Engineer: The target is a cytotoxin from unclassified Candidatus Omnitrophota: MKNKKVVLSKTYEKAFARLPKEIREAAYEKIAFFLKDPSHPSLRVKKIKGTSYVWEMSVTMNYRITLQIGEDEVILRTTGTHDILRTR

The starting binder is a nanobody, numbered sequentially along its chain: QVQLQESGGGLVQAGGSLRLSCAKSGRTVRISAMGWFRQAPGKEREFVAAIWSIGGRTNYADSVKGRFTILRDKGMNTAYLQMNSLEPEDTAVYYCAASRYLSLDLNDMEFWGQGTQVTVSS

Backbone model:
């Protein structure tokens, strides 16, 4: 995971804009931390069951970011309440 | 290919202000970060300011905080650097940079302008 570049999807940008202001601020901090140390346990990055390449990261207790982790890039796929894990 | 073009540089007295503009053109690419870097004679290129596409989050070098403001248009096709309270040590060539990646690191910037000279006289 280290040295991989982080890219935004169009879906992520749209979903991010719909987040409450406080959650957007928390998401910024998590993304910044992920960029510096993507393997840090406090990020709680976990693979989503049933996929080989989709992961989740906690923003807060109720909010998540989903990630696609590829060979050279990490794509931020979407964000929102815990329910986004059903659509990833 | 993606092209970046700076404008707005020039000569200004200490204490003065300038506003730099950077226009992106060419191939359509989703840009996640745009920013400004500068290089003074005999020094390495250094970070000045950057803005992320998501929510307009900004970051500044400590040496310019409170004096410089980065702005962008909604589509990330234009970035601006408002420079106030300019000092002689701000004299440098200022480069616009952009990337598909979320980063503030010089090494992650994919696209660069040719630079615009800013000279601050005492």
């Amino acid at each position: 995971m280290k040295n991989k570049k982080v890219v935004l999807s169009k879906t992520y940008e749209k979903a991010f804009a719909r987040l409450p202001k406080e959650i957007r601020e928390a998401a910024y901090e998590k993304i910044a931390f992920f960029l510096k140390d993507p393997s840090h346990p406090s990020l709680r990055v976990k693979k989503i069951k049933g996929t080989s390449y989709v992961w989740e990261m906690s923003v807060t207790m109720n909010y998540r970011i989903t990630l696609q982790i590829g060979e050279d890039e990490v794509i931020l796929r979407t964000t929102g309440t815990h329910d986004i894990l059903r659509t990833r | 290919q993606v092209q970046l073009q700076e404008s707005g540089g020039g000569l200004v007295q200490a204490g003065g202000s300038l506003r730099l503009s950077c226009a992106k053109s060419g191939r359509t690419v989703r840009i996640s970060a745009m920013g400004w870097f500068r290089q003074a004679p005999g020094k390495e290129r250094e970070f000045v300011a950057a803005i992320w596409s998501i929510g307009g989050r900004t970051n500044y070098a400590d040496s310019v905080k409170g004096r410089f403001t980065i702005l962008r248009d909604k589509g990330m096709n234009t970035a601006y650097l408002q420079m106030n309270s300019l000092e002689p040590e701000d004299t440098a060539v200022y480069y616009c940079a952009a990337s598909r990646y979320l980063s503030l690191d010089l090494n992650d910037m994919e696209f660069w302008g040719q630079g615009t000279q800013v000279t601050v006289s005492s």

Analyst: Every structure and effect described here is a computed prediction, not a measurement.

Engineer: Is it correct to say that the binder's p.Ser99Thr variant outperforms the starting design?

Analyst: Correct, it is predicted to bind better, and it becomes the parent sequence. Neither serine nor threonine at this CDR3 position keeps a steady contact with the target. Elsewhere, binder Arg30 now rests against target Ser9 and loses a like-charge encounter with target Lys10, while binder Leu102 gains packing against target Val6. The benefit is probably indirect.

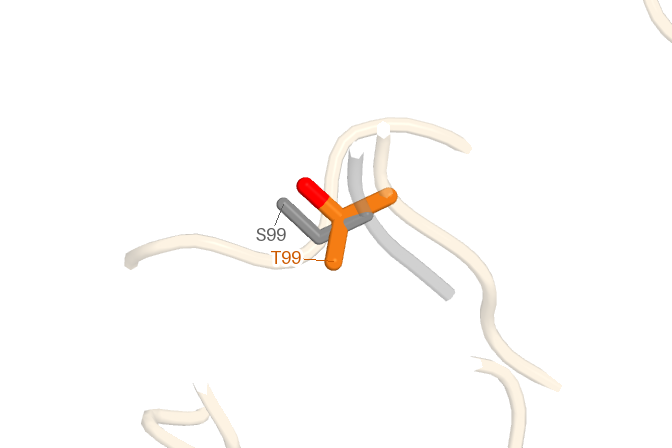
The p.Ser99Thr swap, with the old side chain gray and the new one orange; target residues, blue in close-ups, are too distant to appear. These views use one predicted model apiece and draw its polar contacts as dashes; the text counts only contacts that most of the models share.

Engineer: Is the p.Leu102Asn version a better binder than the parent sequence?

Analyst: No, it is predicted to be far poorer. Leu102 in CDR3 makes a backbone-to-backbone hydrogen bond with target Val6 and lies against the target's strand residues Val6 and Leu8. With asparagine, no reliable binding arrangement emerges. A polar amide probably suits this greasy patch badly.

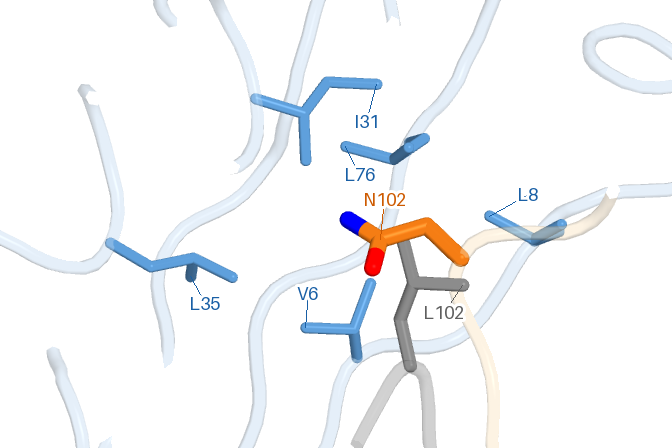
The p.Leu102Asn swap with target Val6, Leu8, Ile31, Leu35 and Leu76.

Engineer: Rate p.Ser32Leu: helps, hurts, or neutral?

Analyst: It hurts predicted binding badly. Ser32 in CDR1 touches target Leu8, and leucine reaches Val7 as well. Binder Arg30 gains a hydrogen bond to the Leu8 backbone but leaves target Ser9. Binder Ser53 loses its hydrogen bond to target Glu13, and binder Arg100 its salt bridge to target Glu73. The added bulk may displace neighbouring loops.

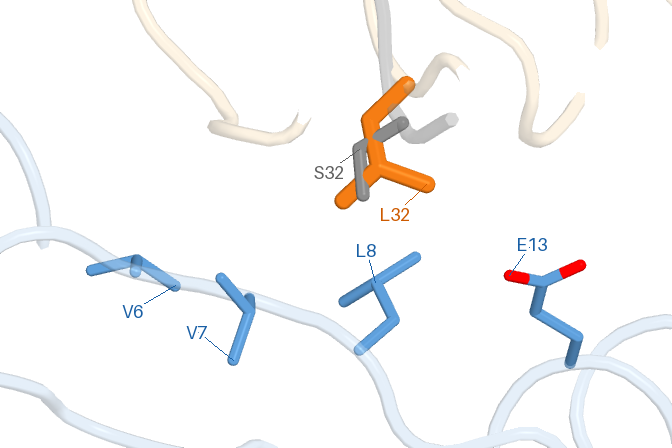
The p.Ser32Leu swap with target Val6, Val7, Leu8 and Glu13.

Engineer: What happens to binding in the p.Asp108Pro variant?

Analyst: It is expected to fall sharply. Asp108 in CDR3 forms a salt bridge with target Lys5, whereas uncharged proline makes no lasting contact. The binder also loses links from Ser32, Ile54 and Arg100 to target Leu8, Tyr28 and Glu73, respectively. Both the missing charge and a constrained backbone could contribute.

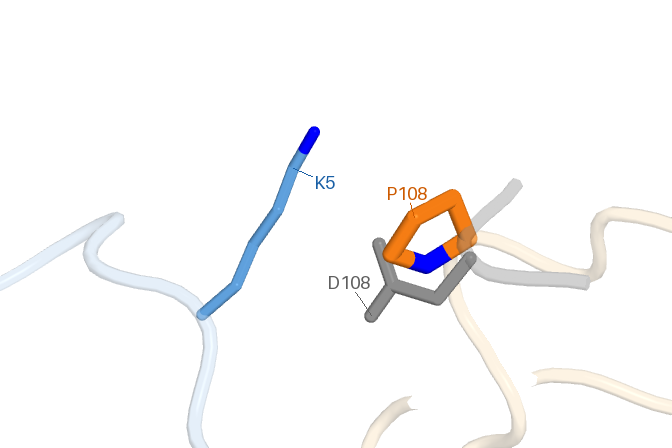
The p.Asp108Pro swap with target Lys5.

Engineer: Is it correct that p.Tyr101Arg outperforms the parent sequence?

Analyst: Incorrect, it is predicted to underperform by a wide margin. Tyr101 in CDR3 lies against target Lys5 and Val7, and the arginine variant cannot be placed on the target with confidence. Plausibly the ring supplies a useful packing surface, while a positive charge is unwelcome beside the lysine.

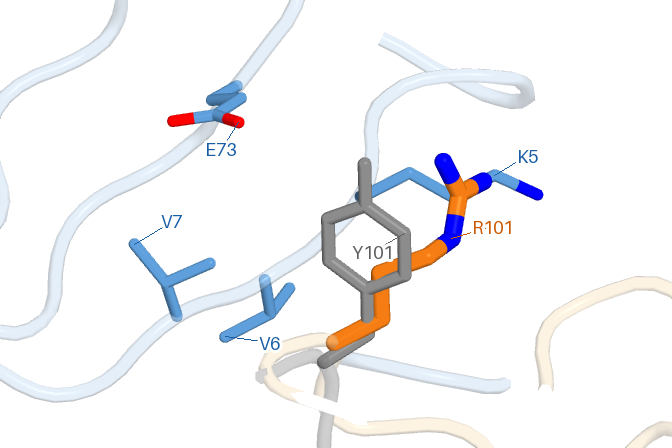
The p.Tyr101Arg variant laid onto the parent's pose, with target Lys5, Val6, Val7 and Glu73.

Engineer: Does p.Leu102Tyr make a better binder?

Analyst: No, the predictions put them on par, so the parent sequence stays. Tyrosine keeps leucine's backbone bond to target Val6 and its packing with Val6 and Leu8, and extends to target Ile31. That gain may be offset as binder Arg30 and Ser32 lose touch with target Ser9 and Leu8, respectively.

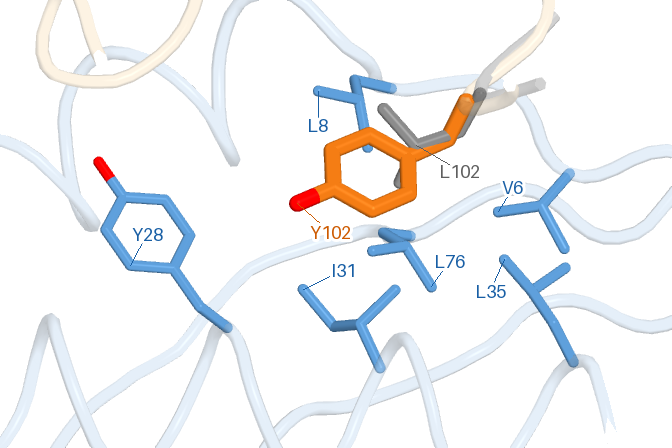
The p.Leu102Tyr swap with target Val6, Leu8, Tyr28 and Ile31.

Engineer: Does p.Ile54Pro help, hurt, or do neither?

Analyst: It hurts modelled binding. Ile54 in CDR2 nestles among target Leu8, Tyr12, Phe16 and Tyr28. Proline keeps Leu8, Phe16 and the backbone hydrogen bond to Tyr28, but stops packing against both tyrosines. Its compact ring seems to fill this aromatic pocket less well.

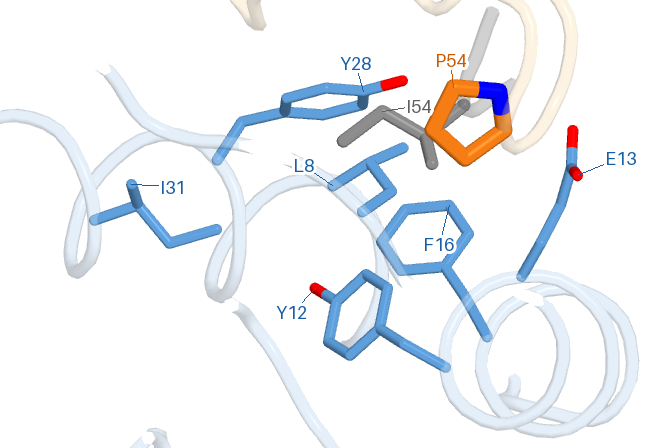
The p.Ile54Pro swap with target Leu8, Tyr12, Phe16 and Tyr28.

Engineer: What happens to binding with p.Arg57Pro?

Analyst: It is predicted to go up, and this variant becomes the parent sequence. Arg57 in CDR2 leans on target Tyr28 and forms a salt bridge with target Glu25. Proline gives up the bridge but keeps the packing, and binder Gly56 gains a backbone hydrogen bond to Tyr28. Proline may hold the loop in a shape that favors this bond.

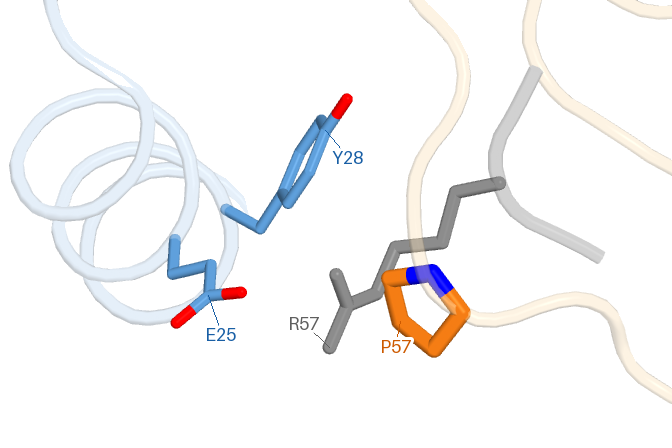
The p.Arg57Pro swap with target Glu25 and Tyr28.

Engineer: Would it be correct to say p.Ser32Glu outperforms that parent?

Analyst: Incorrect, its computed binding is far worse. Serine sits against target Leu8, but glutamate leaves no dependable model of the complex. A longer, charged side chain is probably hard to accommodate beside that leucine, and target Glu13 nearby may repel it.

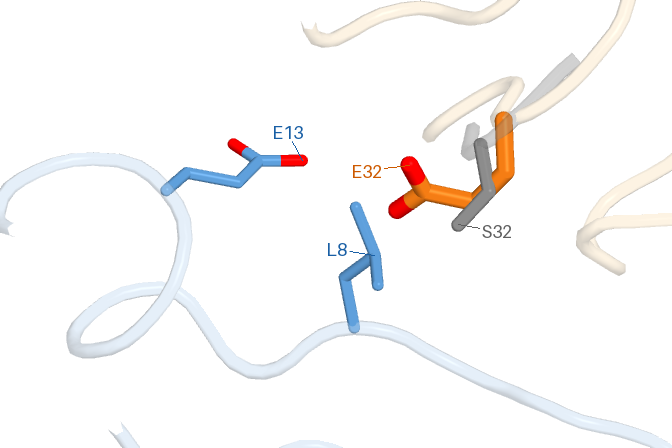
The p.Ser32Glu swap with target Leu8 and Glu13.

Engineer: Is the p.Leu102Phe version a better binder?

Analyst: No, it is expected to be much poorer. Phenylalanine retains leucine's contacts and adds target Tyr28 and Ile31. However, binder Trp52 loses target Ile31 and Leu35, and binder Ser32 loses target Leu8. The ring may compete with Trp52, though the contacts don't explain why the similarly sized tyrosine is tolerated.

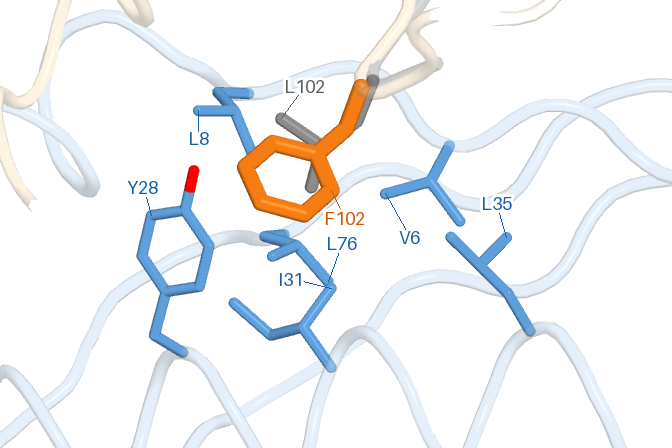
The p.Leu102Phe swap with target Val6, Leu8, Tyr28, Ile31 and Leu35.

Engineer: Rate p.Ser32Ala: helps, hurts, or neutral?

Analyst: It helps predicted binding and joins the parent sequence. Alanine touches target Leu8 as serine does, while binder Arg30 gains contact with that leucine and binder Ile54 loses it. Dropping the hydroxyl probably suits the nonpolar neighbour without adding bulk.

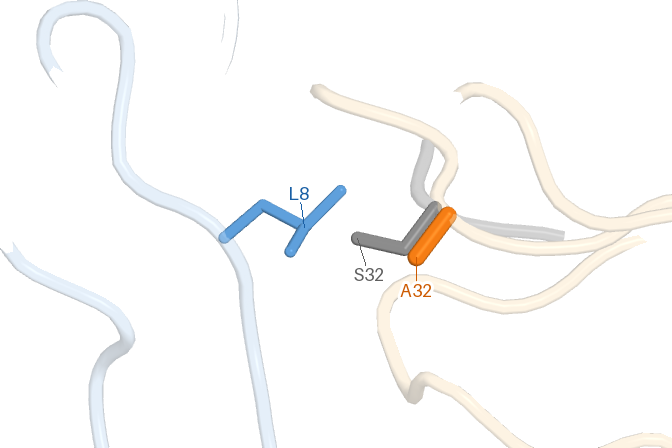
The p.Ser32Ala swap with target Leu8.

Engineer: How does binding respond to p.Gly55Phe?

Analyst: It goes down in the prediction. Gly55 in CDR2 only grazes target Tyr28, whereas phenylalanine reaches target Phe16, Ala17 and Arg24. Binder Ser53 gains a hydrogen bond to Tyr28, but binder Trp52 loses target Ile31 and Leu35, and binder Ile54 loses Phe16. The new contacts apparently cost more valuable ones.

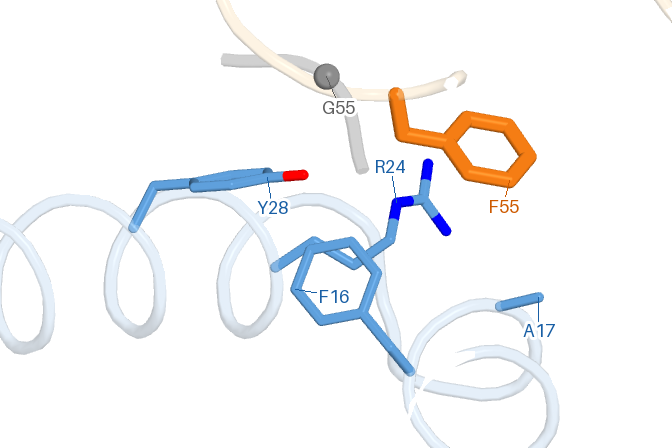
The p.Gly55Phe swap with target Phe16, Ala17, Arg24 and Tyr28.

Engineer: Is it correct that p.Gly56Ile beats the parent sequence?

Analyst: Incorrect, it is modelled to bind less well. Isoleucine trades glycine's backbone hydrogen bond to target Tyr28 for packing against target Phe16 and Tyr28. Binder Ile54 also loses its bond to Tyr28, and binder Trp52 leaves target Ile31 and Leu35. This CDR2 turn may depend on glycine's backbone freedom.

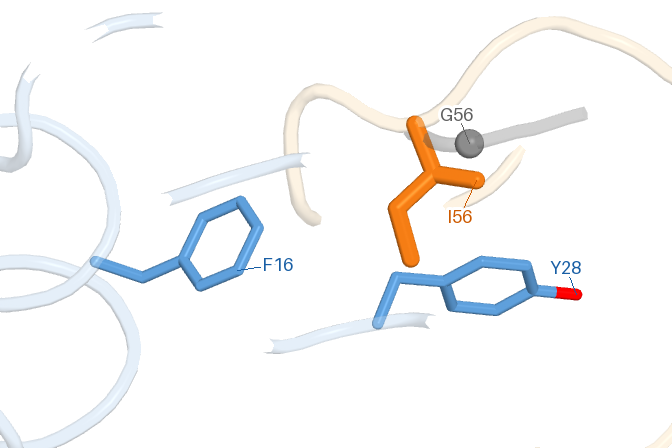
The p.Gly56Ile swap with target Phe16 and Tyr28.

Engineer: Is p.Arg30Ser a better binder than the parent sequence?

Analyst: No, it is predicted to be poorer. Arg30 in CDR1 stretches along target Leu8, Ser9, Lys10 and Glu13, forming a salt bridge with the glutamate. Serine reaches only Leu8 and Glu13, with a hydrogen bond replacing the bridge. Packing also shifts around binder Trp52, Ile54 and Leu102. Arginine's length and charge probably both matter.

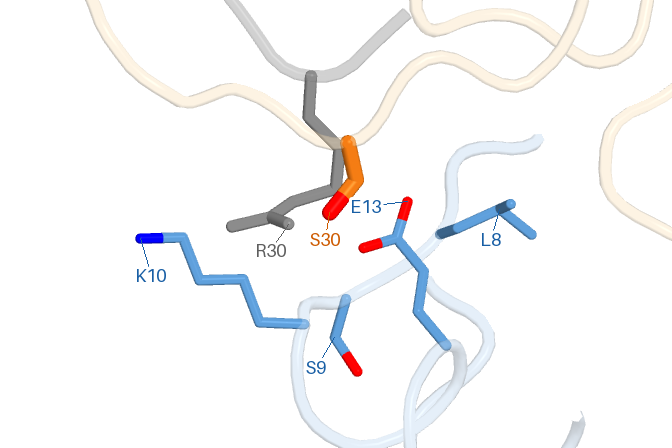
The p.Arg30Ser swap with target Leu8, Ser9, Lys10 and Glu13.

Engineer: Is p.Gly56Asp helpful, harmful, or neutral?

Analyst: Harmful to computed binding. Glycine's backbone hydrogen bond to target Tyr28 disappears, and aspartate finds no steady partner, although binder Ile54 regains target Leu8. Since a greasy and a charged replacement both lose that bond, backbone geometry looks like the reason.

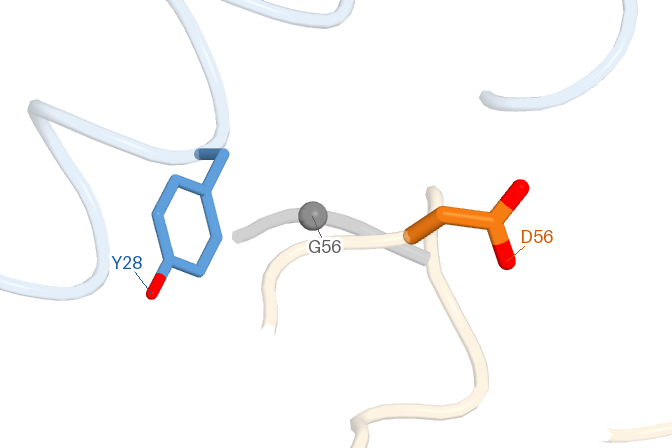
The p.Gly56Asp swap with target Tyr28.

Engineer: What happens to binding in the p.Gly55His variant?

Analyst: It is expected to drop. Where glycine just brushes target Tyr28, histidine meets target Phe16, Ala17 and Arg24, as phenylalanine does. Again binder Trp52 loses target Ile31 and Leu35, and binder Ile54 loses Phe16. A ring here seems to unseat the loop's main hydrophobic contacts.

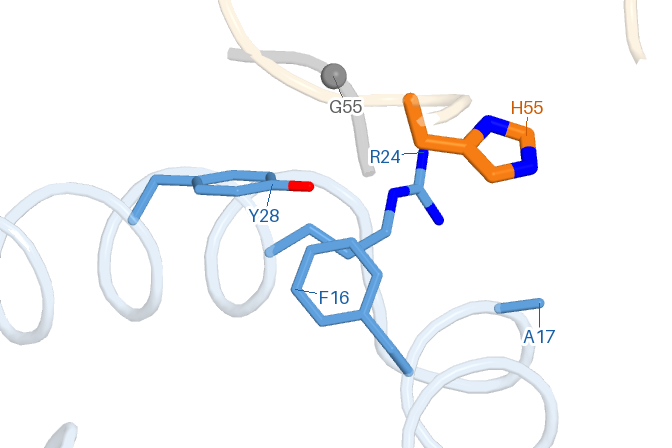
The p.Gly55His swap with target Phe16, Ala17, Arg24 and Tyr28.

Engineer: Is it correct to say that p.Arg100Ser outperforms the parent sequence?

Analyst: Incorrect, its predicted binding falls far short. Arg100 in CDR3 makes a salt bridge with target Glu73, while serine has no stable contact. Binder Ile54 and Gly56 also lose their backbone bonds to target Tyr28, suggesting that the bridge helps position the whole nanobody.

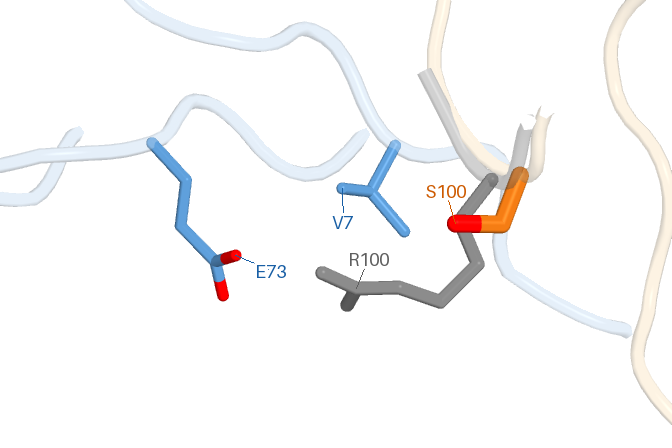
The p.Arg100Ser swap with target Val7 and Glu73.

Engineer: Does p.Ala32Arg give a better binder?

Analyst: No, it is modelled as a poorer one. Arginine keeps alanine's contact with target Leu8 and adds a hydrogen bond to its backbone. Binder Arg30 bonds to that backbone too, but stops packing along target Leu8, Ser9 and Glu13. A large residue here probably crowds its neighbour.

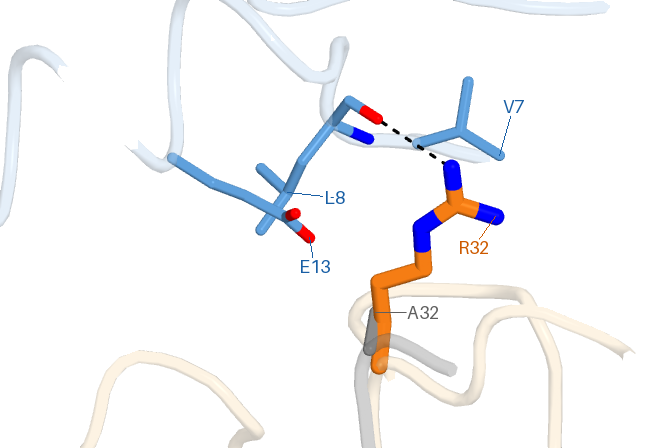
The p.Ala32Arg swap with target Val7, Leu8 and Glu13.

Engineer: Rate p.Ile54Gly: helps, hurts, or neutral?

Analyst: It hurts predicted binding severely. Isoleucine fits against target Tyr12, Phe16 and Tyr28, with a backbone bond to Tyr28, while glycine merely skims target Glu13 and Phe16. Binder Trp52 also loses target Ile31 and Leu35, and binder Arg30 its packing against Glu13. Emptying the pocket seems to loosen the surrounding interface.

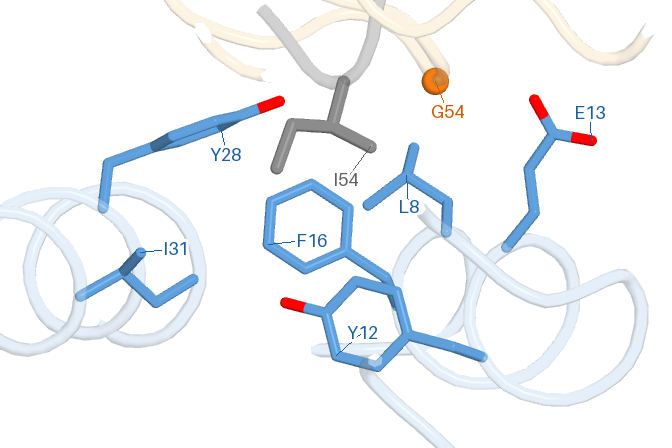
The p.Ile54Gly swap with target Tyr12, Glu13, Phe16 and Tyr28.

Engineer: Which design comes out best overall?

Analyst: The one carrying p.Ser32Ala, p.Arg57Pro and p.Ser99Thr. It has a confidently modelled interface and is predicted to bind far better than the start. Its sequence is: QVQLQESGGGLVQAGGSLRLSCAKSGRTVRIAAMGWFRQAPGKEREFVAAIWSIGGPTNYADSVKGRFTILRDKGMNTAYLQMNSLEPEDTAVYYCAATRYLSLDLNDMEFWGQGTQVTVSS

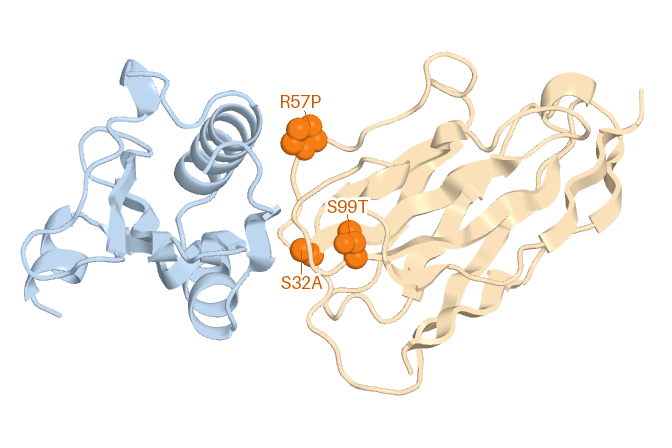
The final complex, with the target pale blue, the binder pale orange and the side chains changed from the start as orange spheres.

Engineer: What does this target want from a binder?

Analyst: Along the target's strands, the predictions favor a CDR3 that combines packing with complementary charges. Binder Tyr101 covers target Lys5 and Val7, and binder Leu102 covers target Val6 and Leu8 while pairing with the Val6 backbone. Tyrosine is tolerated at 102, but asparagine and phenylalanine are not. Keep the binder's positive Arg100 for target Glu73 and its negative Asp108 for target Lys5.

Against the helices, they favor large hydrophobic side chains: binder Trp52 on target Tyr28, Ile31, Ala32 and Leu35, and binder Ile54 among target Tyr12, Phe16 and Tyr28. The binder's long, positive Arg30 suits target Glu13.

The predicted gains come from compact binder residues: alanine at 32, proline at 57 and, apparently indirectly, threonine at 99. Avoid bulk or charge at binder position 32, shrinking Ile54, and replacing Gly55 or Gly56. Extra contacts tend not to improve predicted binding when they come at the expense of Trp52's packing or the backbone bonds to target Tyr28.